# Side-chain requirements of a minibinder against a DUF309 protein

The target was a DUF309 domain-containing protein from unclassified Ignavibacteria, and the sequence used may represent one domain of it.

Target sequence: MSDDRFDRGIQEFNGGRYFECHDLLEDLWHDTRGRDRLFLQGLIQVSVGFYHFLNCNYKGAASQFTRGLGKLDGYRPSYHGLELDRFTTEVVHWLAMAEEGLRGSVPAFDESGIPKLQPQVPHVSEQTGSVSR

Starting design, an 82-residue minibinder: MEDYEVEVDEEDGVYTLYLDEDNYARLYKIEEDFYMISVFFNDNIRLLKLRKDGEGVFDINLEGLDDEVIKLVLEVIRIALP

Folding the sequences together gives this model.
């Protein structure tokens, strides 16, 4: 994806500005066709999920996380240079916390624990071992 | 087991089927032929995909689930997708 709105949206997400990420990616989504549309919707929904979570709207967070995870599942382990396996696994943990909030337990969390959208790490031939990063 | 409590959020189109307050399943419509089910059972969360195959039949992977979880999942599907 070569559109500046994508990179800027990822930067906003990683900067903790989840509503701003949603705005940028939704604007991009309106101009997007094909397979990328569902991917963008998935990212948008996860971002909105974190926005709701941080505003103590645990019902909205749970709904958006679940829907977003459903859309992103088909793009694992990575898509458009983003690592998605670890990212989506971490979002499931935040979904679990949103459900705790719905059951009447105030979630204990650290905002620094919210996962970042990170570049896919290149794989190295298994015959020579692995290289992290 | 015999008395599932059903909650329907008509605005979001979400069905929740409770065994009790800590053990339940939610069914979410993702696309016309694709649903997600979240299951909370014994302090664990599980996400399941329910998707129509090329024959128009819904398919779901229930491997590794306890019998009670399977019953809960099948019942929420039955109620939401009659």
């Amino acid at each position: 994806m070569s559109d500046d709105r994508f990179d800027r949206g990822i930067q906003e997400f990683n900067g903790g500005r989840y509503f701003e990420c949603h705005d940028l990616l939704e604007d991009l989504w309106h101009d997007t066709r094909g397979r990328d549309r569902l991917f963008l919707q998935g990212l948008i929904q996860v971002s909105v999920g974190f926005y709701h979570f941080l505003n103590c709207n645990y019902k909205g967070a749970a709904s958006q996380f679940t829907r977003g995870l459903g859309k992103l599942d088909g793009y694992r382990p990575s898509y458009h240079g983003l690592e998605l396996d670890r990212f989506t696994t971490e979002v499931v943990h935040w979904l679990a916390m949103a459900e705790e909030g719905l059951r009447g337990s105030v979630p204990a969390f650290d905002e620094s624990g919210i996962p970042k959208l990170q570049p896919q790490v290149p794989h190295v031939s298994e015959q020579t071992g692995s290289v992290s990063r | 087991m015999e008395d599932y409590e059903v909650e329907v959020d008509e605005e979001d189109g979400v069905y929740t089927l409770y065994l009790d307050e800590d053990n339940y399943a939610r069914l979410y419509k993702i696309e016309e032929d694709f649903y997600m089910i979240s299951v909370f059972f014994n302090d664990n969360i599980r996400l399941l995909k329910l998707r129509k195959d090329g024959e128009g039949v819904f398919d779901i992977n229930l491997e590794g689930l306890d019998d009670e979880v399977i019953k809960l999942v099948l019942e929420v599907i039955r109620i939401a997708l009659p």

The site was largely helical. On the target, it ran from Lys59 through Thr66, Arg67, Leu69 and Gly70 to Asp73, and from Val92 through Leu95, Ala96 and Glu99 to Arg103. The binder faced it mainly with strands 3, 4 and 5. All structures and binding outcomes described here were computed, and none was measured. Each candidate was made from the best design so far and compared with it.

## 1. Candidate 1

Together, D9Y, R26I, F34Y and M36T were predicted to destabilize the complex severely. No reliable pose emerged. Binder Asp9 and Arg26 had formed salt bridges with target Lys59 and Glu99, which uncharged replacements could not keep, while binder Phe34 and Met36 had covered target Gly70. The loss could not be assigned to any one mutation.

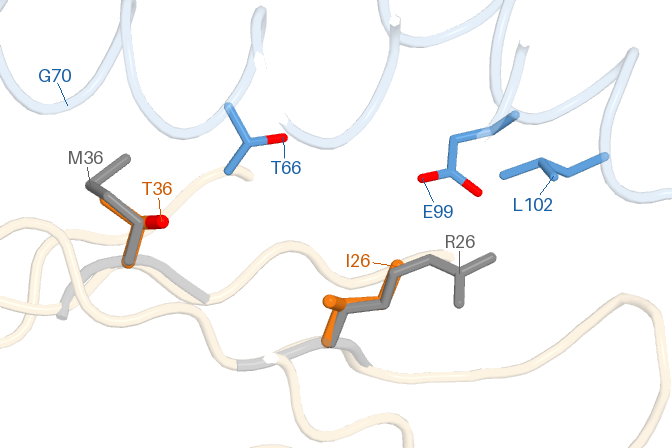
R26I and M36T are laid onto the earlier pose near target Thr66, Gly70 and Glu99, with old side chains gray, new ones orange and target residues blue. These views use one predicted model apiece and draw its polar contacts as dashes; a bond that most other predictions lack is treated as absent in the text.

## 2. Candidate 2

The combination of D12E, D22Q, F34L and L47Y came out far behind in the prediction. Its placement on the target was uncertain. Glutamine removed the charge that had paired binder Asp22 with target Arg103, and tyrosine put a polar-tipped ring where binder Leu47 had met target Leu69 and Leu95. The other mutations altered residues touching target Arg67 and Gly70, leaving several possible causes.

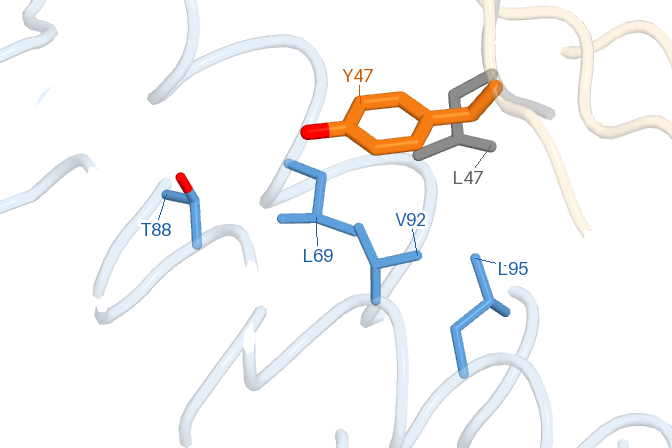
L47Y is shown with target Leu69, Val92 and Leu95.

## 3. Candidate 3

L47Y alone underperformed badly in silico. This strand 5 mutation was enough to leave the binder without a dependable pose. The hydrophobic patch at target Leu69 and Leu95 probably suited a compact aliphatic side chain, and offered too little room for a ring or no partner for its hydroxyl.

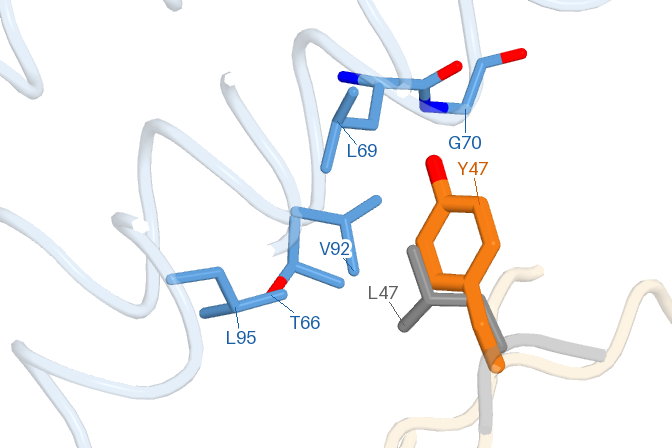
L47Y is shown beside target Thr66, Leu69 and Leu95.

## 4. Candidate 4

With D22W, Y24Q, M36Y and K49G, the binder fell far behind in the prediction. Binder Trp22 lay against target Arg103 without the former salt bridge, and binder Gln24 kept a hydrogen bond to target Glu99 but lost Arg103. Binder Gly49 gave up the lysine's packing and salt bridge with target Asp73. New packing, including binder Tyr36 on target Leu69, apparently did not offset these losses.

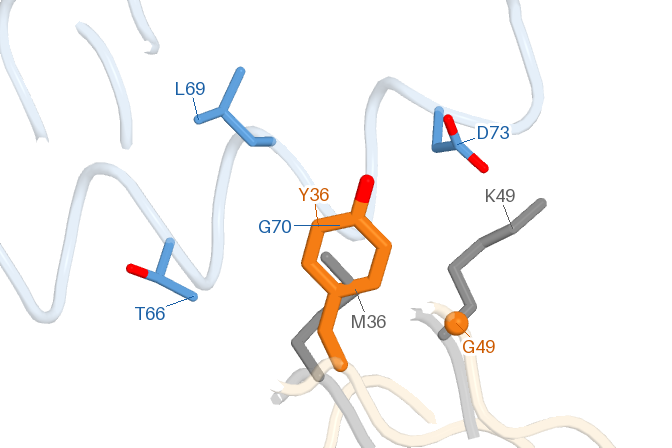
M36Y and K49G are shown with target Leu69, Gly70 and Asp73.

## 5. Candidate 5

Y24R was predicted to destabilize the complex. On strand 3, binder Tyr24 had hydrogen-bonded to target Glu99 and Arg103 and rested against the latter. Arginine gained a salt bridge and a hydrogen bond to the backbone of Glu99, but brought positive charge close to Arg103. Repulsion and the loss of ring packing probably outweighed the gain.

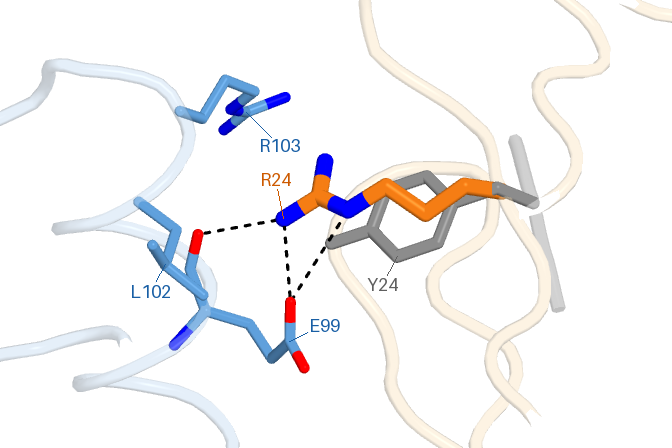
Y24R is shown with target Glu99, Leu102 and Arg103.

## 6. Candidate 6

S38V outperformed the starting design in silico. Binder Ser38, on strand 4, had made no consistent target contact, whereas valine packed against target Thr66. Elsewhere, binder Asp22 and Ile30 gained packing on target Arg103 and Gly70, respectively, and binder Tyr24 lost its hydrogen bond to Arg103. The branched, nonpolar side chain, which also suits a β-strand, probably filled a gap. This became the best design so far.

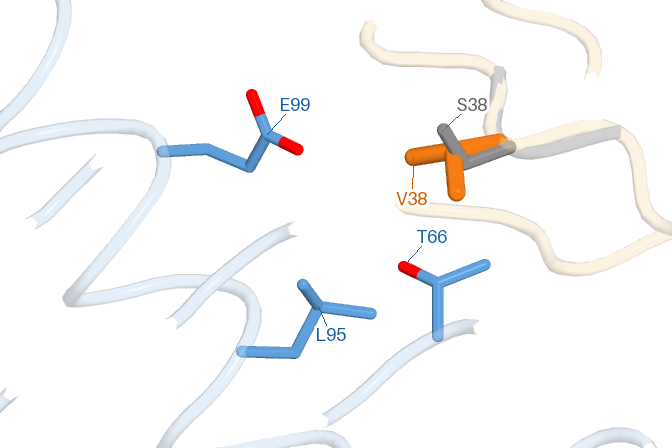
S38V is shown with target Thr66, Leu95 and Glu99.

## 7. Candidate 7

Pairing D12N with Y28R was predicted to destabilize the complex greatly. The binder could not be placed with confidence. Its loop residue Asp12 had by now only grazed target Arg67, but its Tyr28 had lain across target Ser63, Thr66 and Arg67. Exchanging that ring for a positive charge near Arg67 was a plausible cause, although it was not tested alone.

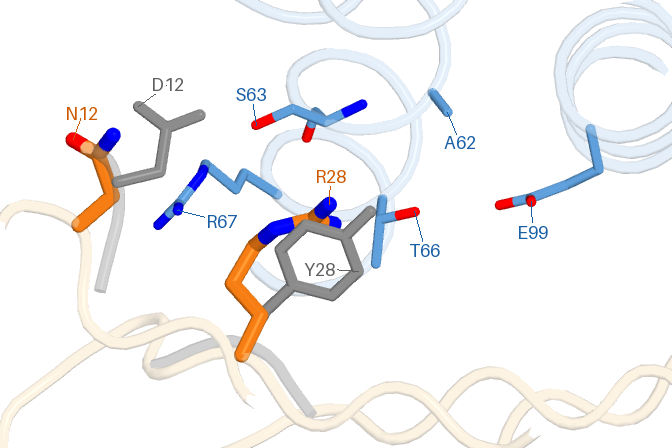
Y28R and D12N are laid onto the earlier pose near target Ser63, Thr66 and Arg67.

## 8. Candidate 8

D12Y came out well behind in the prediction, by a large margin. Binder Tyr12 made a backbone hydrogen bond to target Arg67, which aspartate had scarcely touched, so the contacts did not explain the result. Aspartate may have supported the loop's shape or offered favorable charge at a distance.

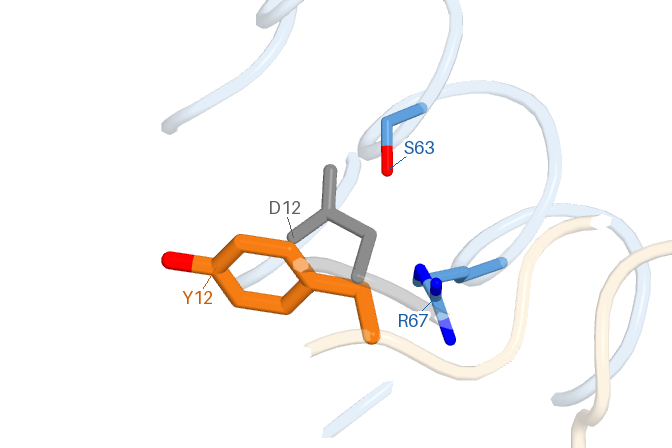
D12Y is shown with target Ser63 and Arg67.

## 9. Candidate 9

The M36Y and R51N pair underperformed heavily in silico. Binder Tyr36 again reached target Leu69 as well as Gly70. Binder Asn51 lost the arginine's marginal contact with target Asp73, and binder Lys49 stopped packing on that residue. The ring may have crowded the surface, or the lost positive charge may have mattered.

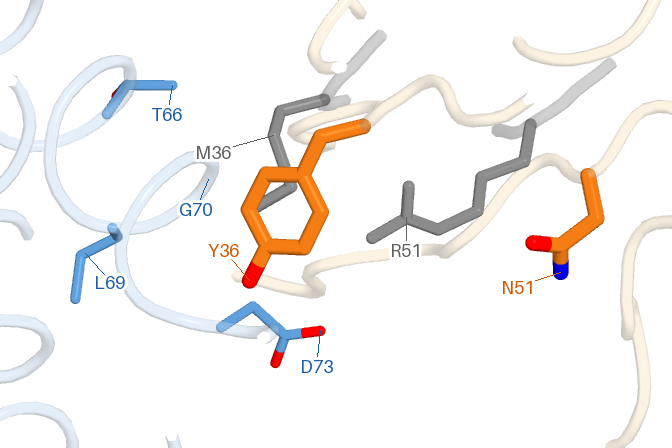
M36Y and R51N are shown with target Leu69, Gly70 and Asp73.

## 10. Candidate 10

Y24E with E31M finished far behind in the prediction. Binder residue 31 packed on target Leu38 both before and after. Binder Glu24 formed a salt bridge with target Arg103 but sat near the like-charged Glu99, and binder Asp22 lost its packing on Arg103. This mirrored Y24R, suggesting that either charge at position 24 met a repelling neighbor, though E31M could have contributed.

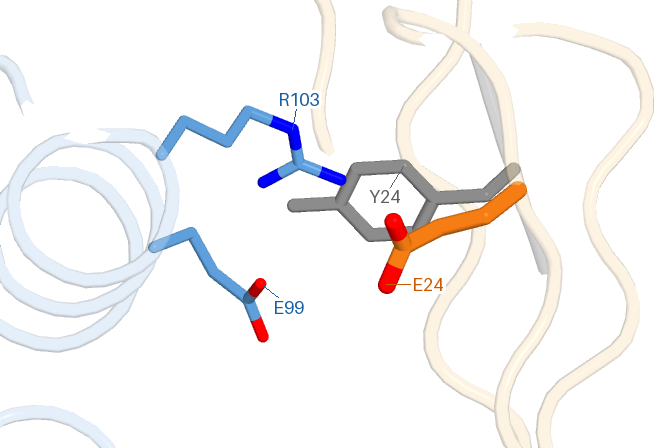
Y24E is shown with target Glu99 and Arg103.

## 11. Candidate 11

D12L and R26N were jointly predicted to destabilize the complex sharply. No trustworthy pose was obtained. Asparagine could not reproduce the salt bridge from binder Arg26 to target Glu99, but binder position 12 had already proved sensitive, so either mutation could have been responsible.

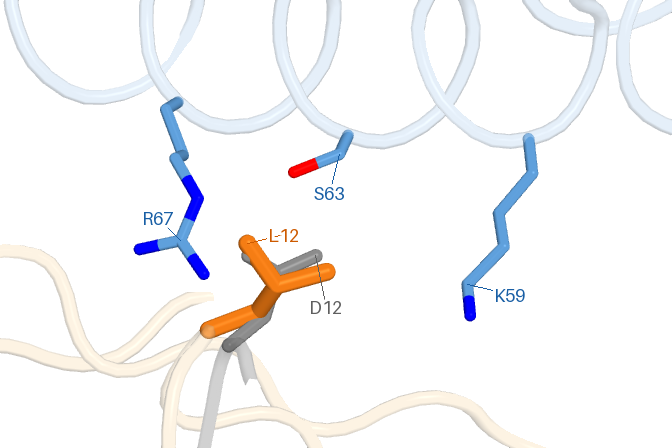
D12L is laid onto the earlier pose near target Lys59, Ser63 and Arg67.

## 12. Candidate 12

Combining Y24W, E31K, I45V and K49A gave a candidate that greatly underperformed in silico. Its binding mode was unresolved. The binder lost the Tyr24 hydroxyl that had bonded to target Glu99 and the Lys49 charge that had paired with target Asp73. Residues touching target Leu38, Leu95 and Ala96 changed too, so the effects could not be separated.

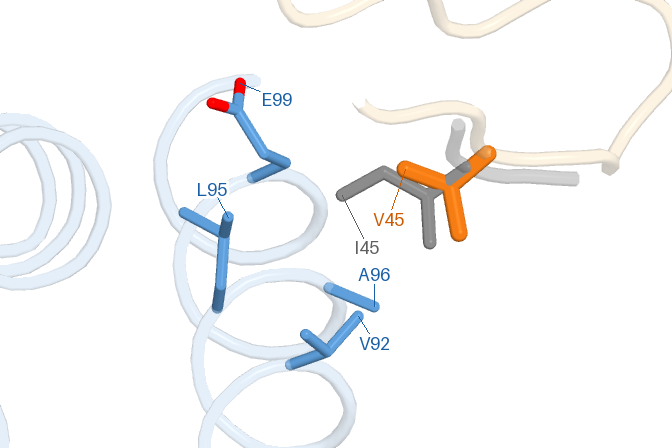
I45V is laid onto the earlier pose near target Leu95, Ala96 and Glu99.

## 13. Candidate 13

The prediction put D12Y, E21D, Y24M and Y28L far behind as a set. The pose was again unreliable. Binder Glu21 had been peripheral to target Arg103, but the tyrosines removed at 24 and 28 had packed broadly around target Glu99 and Arg67. D12Y had also been highly unfavorable alone, which obscured the cost of losing those rings.

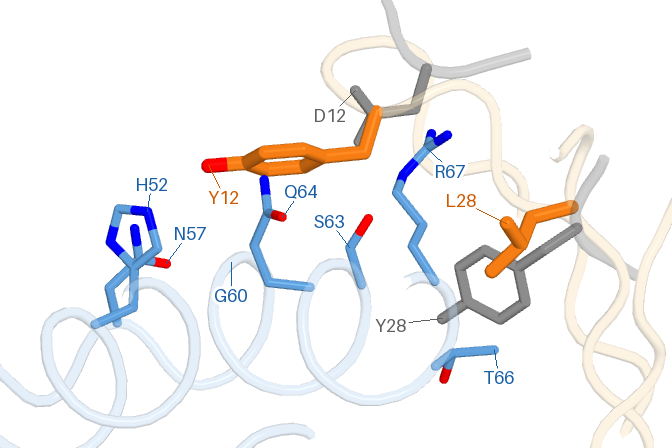
Y28L and D12Y are shown with target Ser63, Gln64, Thr66 and Arg67.

## 14. Candidate 14

F34L came out about level in the prediction. On strand 4, binder Leu34 only brushed target Gly70, where phenylalanine had packed. Binder Ile30 also lost contact with Gly70, while binder Lys49 was no longer near the like-charged target Arg76. The ring therefore seemed dispensable, but the mutation was not carried forward.

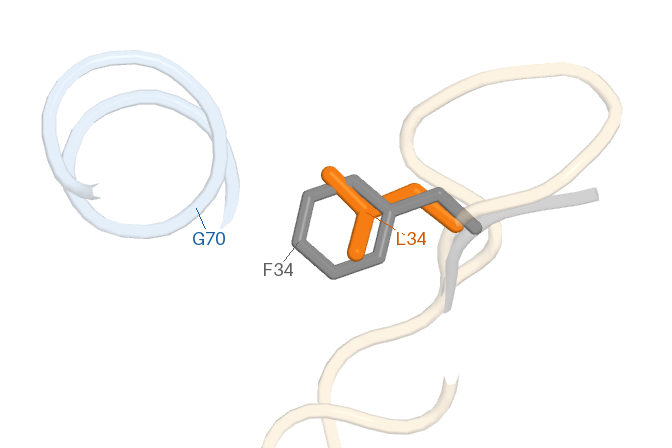
F34L is shown with target Gly70.

## 15. Candidate 15

A candidate bearing D22Q, Y24R, Y28I and K29E underperformed by a wide margin in silico. It had no convincing pose. It repeated the unfavorable Y24R, neutralized a binder partner of target Arg103 and removed the ring lying on target Arg67. Binder Lys29 had bonded to Arg67 through its backbone, so the effect of reversing its charge was unclear.

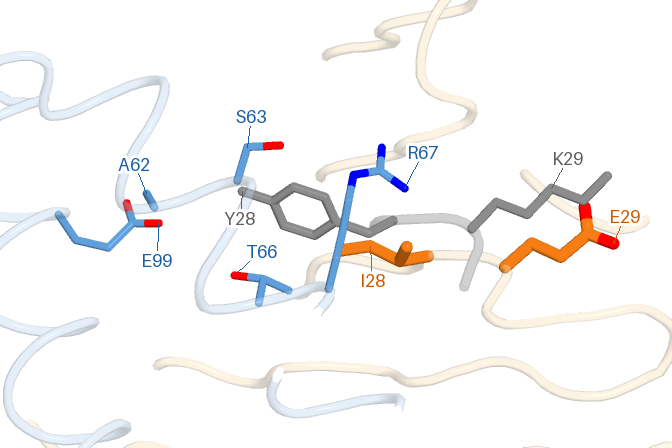
Y28I and K29E are shown with target Ser63, Thr66 and Arg67.

## 16. Candidate 16

D22N together with F40V was predicted to stabilize the complex. In the binder's loop, Asn22 still packed on target Arg103, though without a salt bridge. On strand 4, the smaller Val40 kept contact with target Glu99, and binder Tyr24 regained its hydrogen bond to Arg103. Reduced bulk may have let this region settle, but neither mutation was isolated. Both were retained in the best design so far.

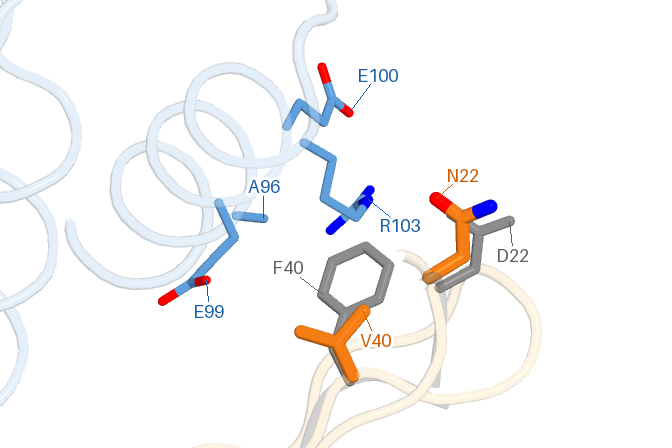
F40V and D22N are shown with target Ala96, Glu99 and Arg103.

## 17. Candidate 17

D9E, M36E, I45V and L47W were collectively predicted to destabilize the complex strongly. The binder's position was poorly defined. Its partner for target Lys59 was lengthened, a charge replaced its nonpolar Met36, and its residue 45 was shortened. Tryptophan at 47, beside target Leu95, was a likely contributor given the result for tyrosine.

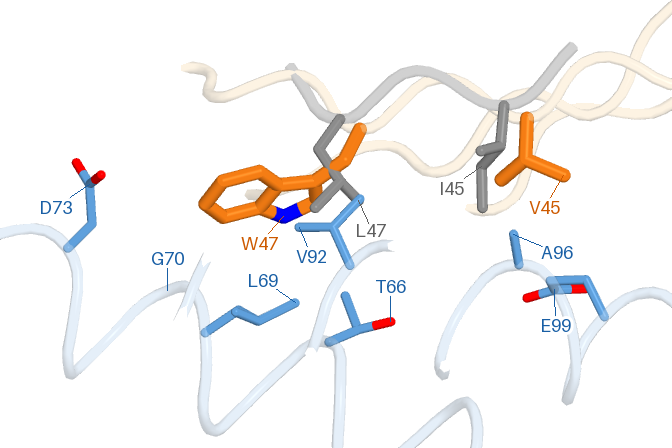
L47W and I45V are shown with target Leu69, Val92 and Ala96.

## 18. Candidate 18

With V6L, E21K, I45V and K52R, the binder came out ahead in the prediction. Binder residues 6 and 52 made no lasting target contact before or after, and residue 21 remained marginal to target Arg103. On strand 5, binder Val45 packed on target Ala96 and Glu99, where isoleucine had met Leu95 and Ala96. Binder Tyr24 lost its hydrogen bond to Arg103. These shifts did not clearly explain the gain, and all four mutations passed into the best design so far.

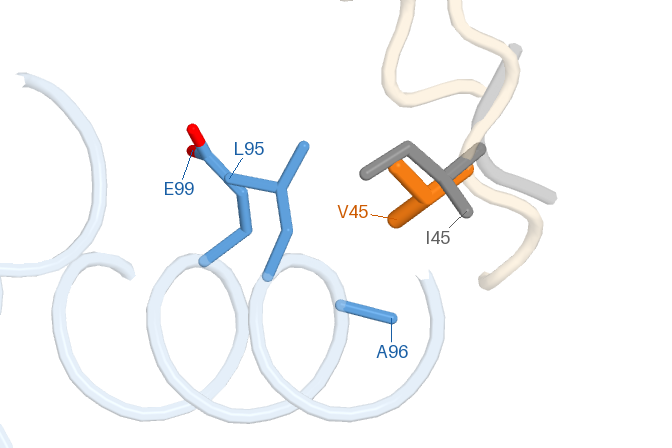
I45V is shown with target Leu95, Ala96 and Glu99.

## 19. Candidate 19

M36A underperformed in silico. Binder Met36 had covered target Thr66 and Gly70, whereas alanine hardly reached Thr66, and binder Leu47 lost its packing on target Leu95. Because glycine has no side chain, the binder probably had to supply the volume here, which flexible methionine could do. The mutation was not kept.

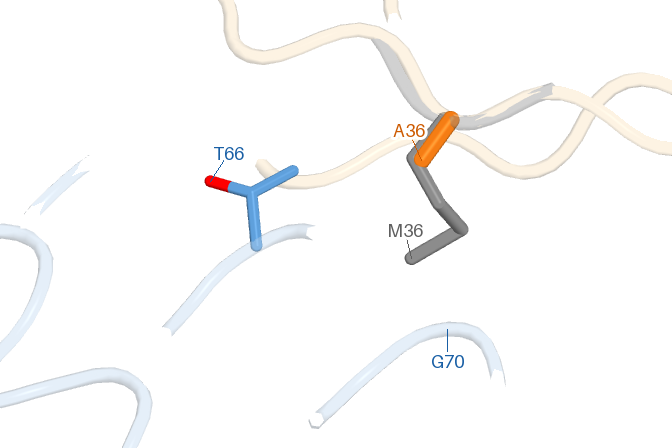
M36A is shown with target Thr66 and Gly70.

## The final design

Candidate 18 was the best design overall, carrying V6L, E21K, D22N, S38V, F40V, I45V and K52R. It came out far ahead of the starting design in the prediction, with a confidently modelled interface.

Final sequence: MEDYELEVDEEDGVYTLYLDKNNYARLYKIEEDFYMIVVVFNDNVRLLKLRRDGEGVFDINLEGLDDEVIKLVLEVIRIALP

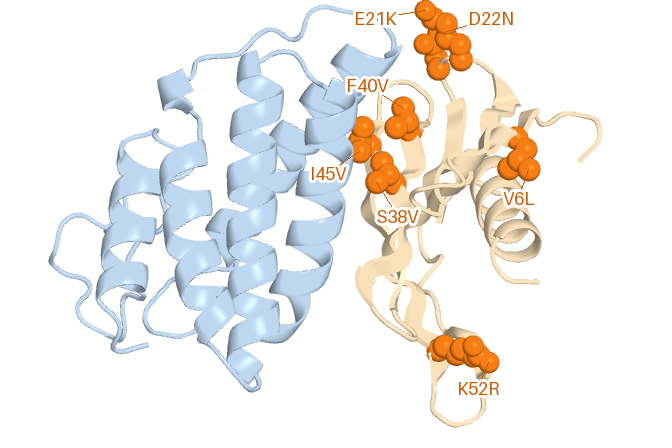
The final complex is shown with the target pale blue, the binder pale orange and the side chains that differ from the start as orange spheres.

## What the predictions favored at this site

The predictions favored a nonpolar center of moderate bulk. The clearest evidence supported binder Val38 against target Thr66, Met36 over target Thr66 and Gly70, and Leu47 against target Leu69 and Leu95. Valines at binder positions 40 and 45 fitted near target Glu99, although they arrived with other mutations. Position 34 tolerated leucine or phenylalanine.

Around this center, the favored binder kept neutral, hydrogen-bonding Tyr24 between target Glu99 and Arg103, and Tyr28 across target Ser63, Thr66 and Arg67. Its salt bridges joined binder Asp9 to target Lys59, binder Arg26 to target Glu99, and binder Lys49 and Arg51 to target Asp73. Neither these bridges nor Tyr28 was tested singly, and a bridge from binder position 22 proved unnecessary.

The predictions argued against a large ring at binder position 47, a charge at 24, shortening 36 to alanine, and replacing Asp12, particularly with tyrosine. They favored filling a gap with a small hydrophobic side chain over adding a salt bridge beside a like charge.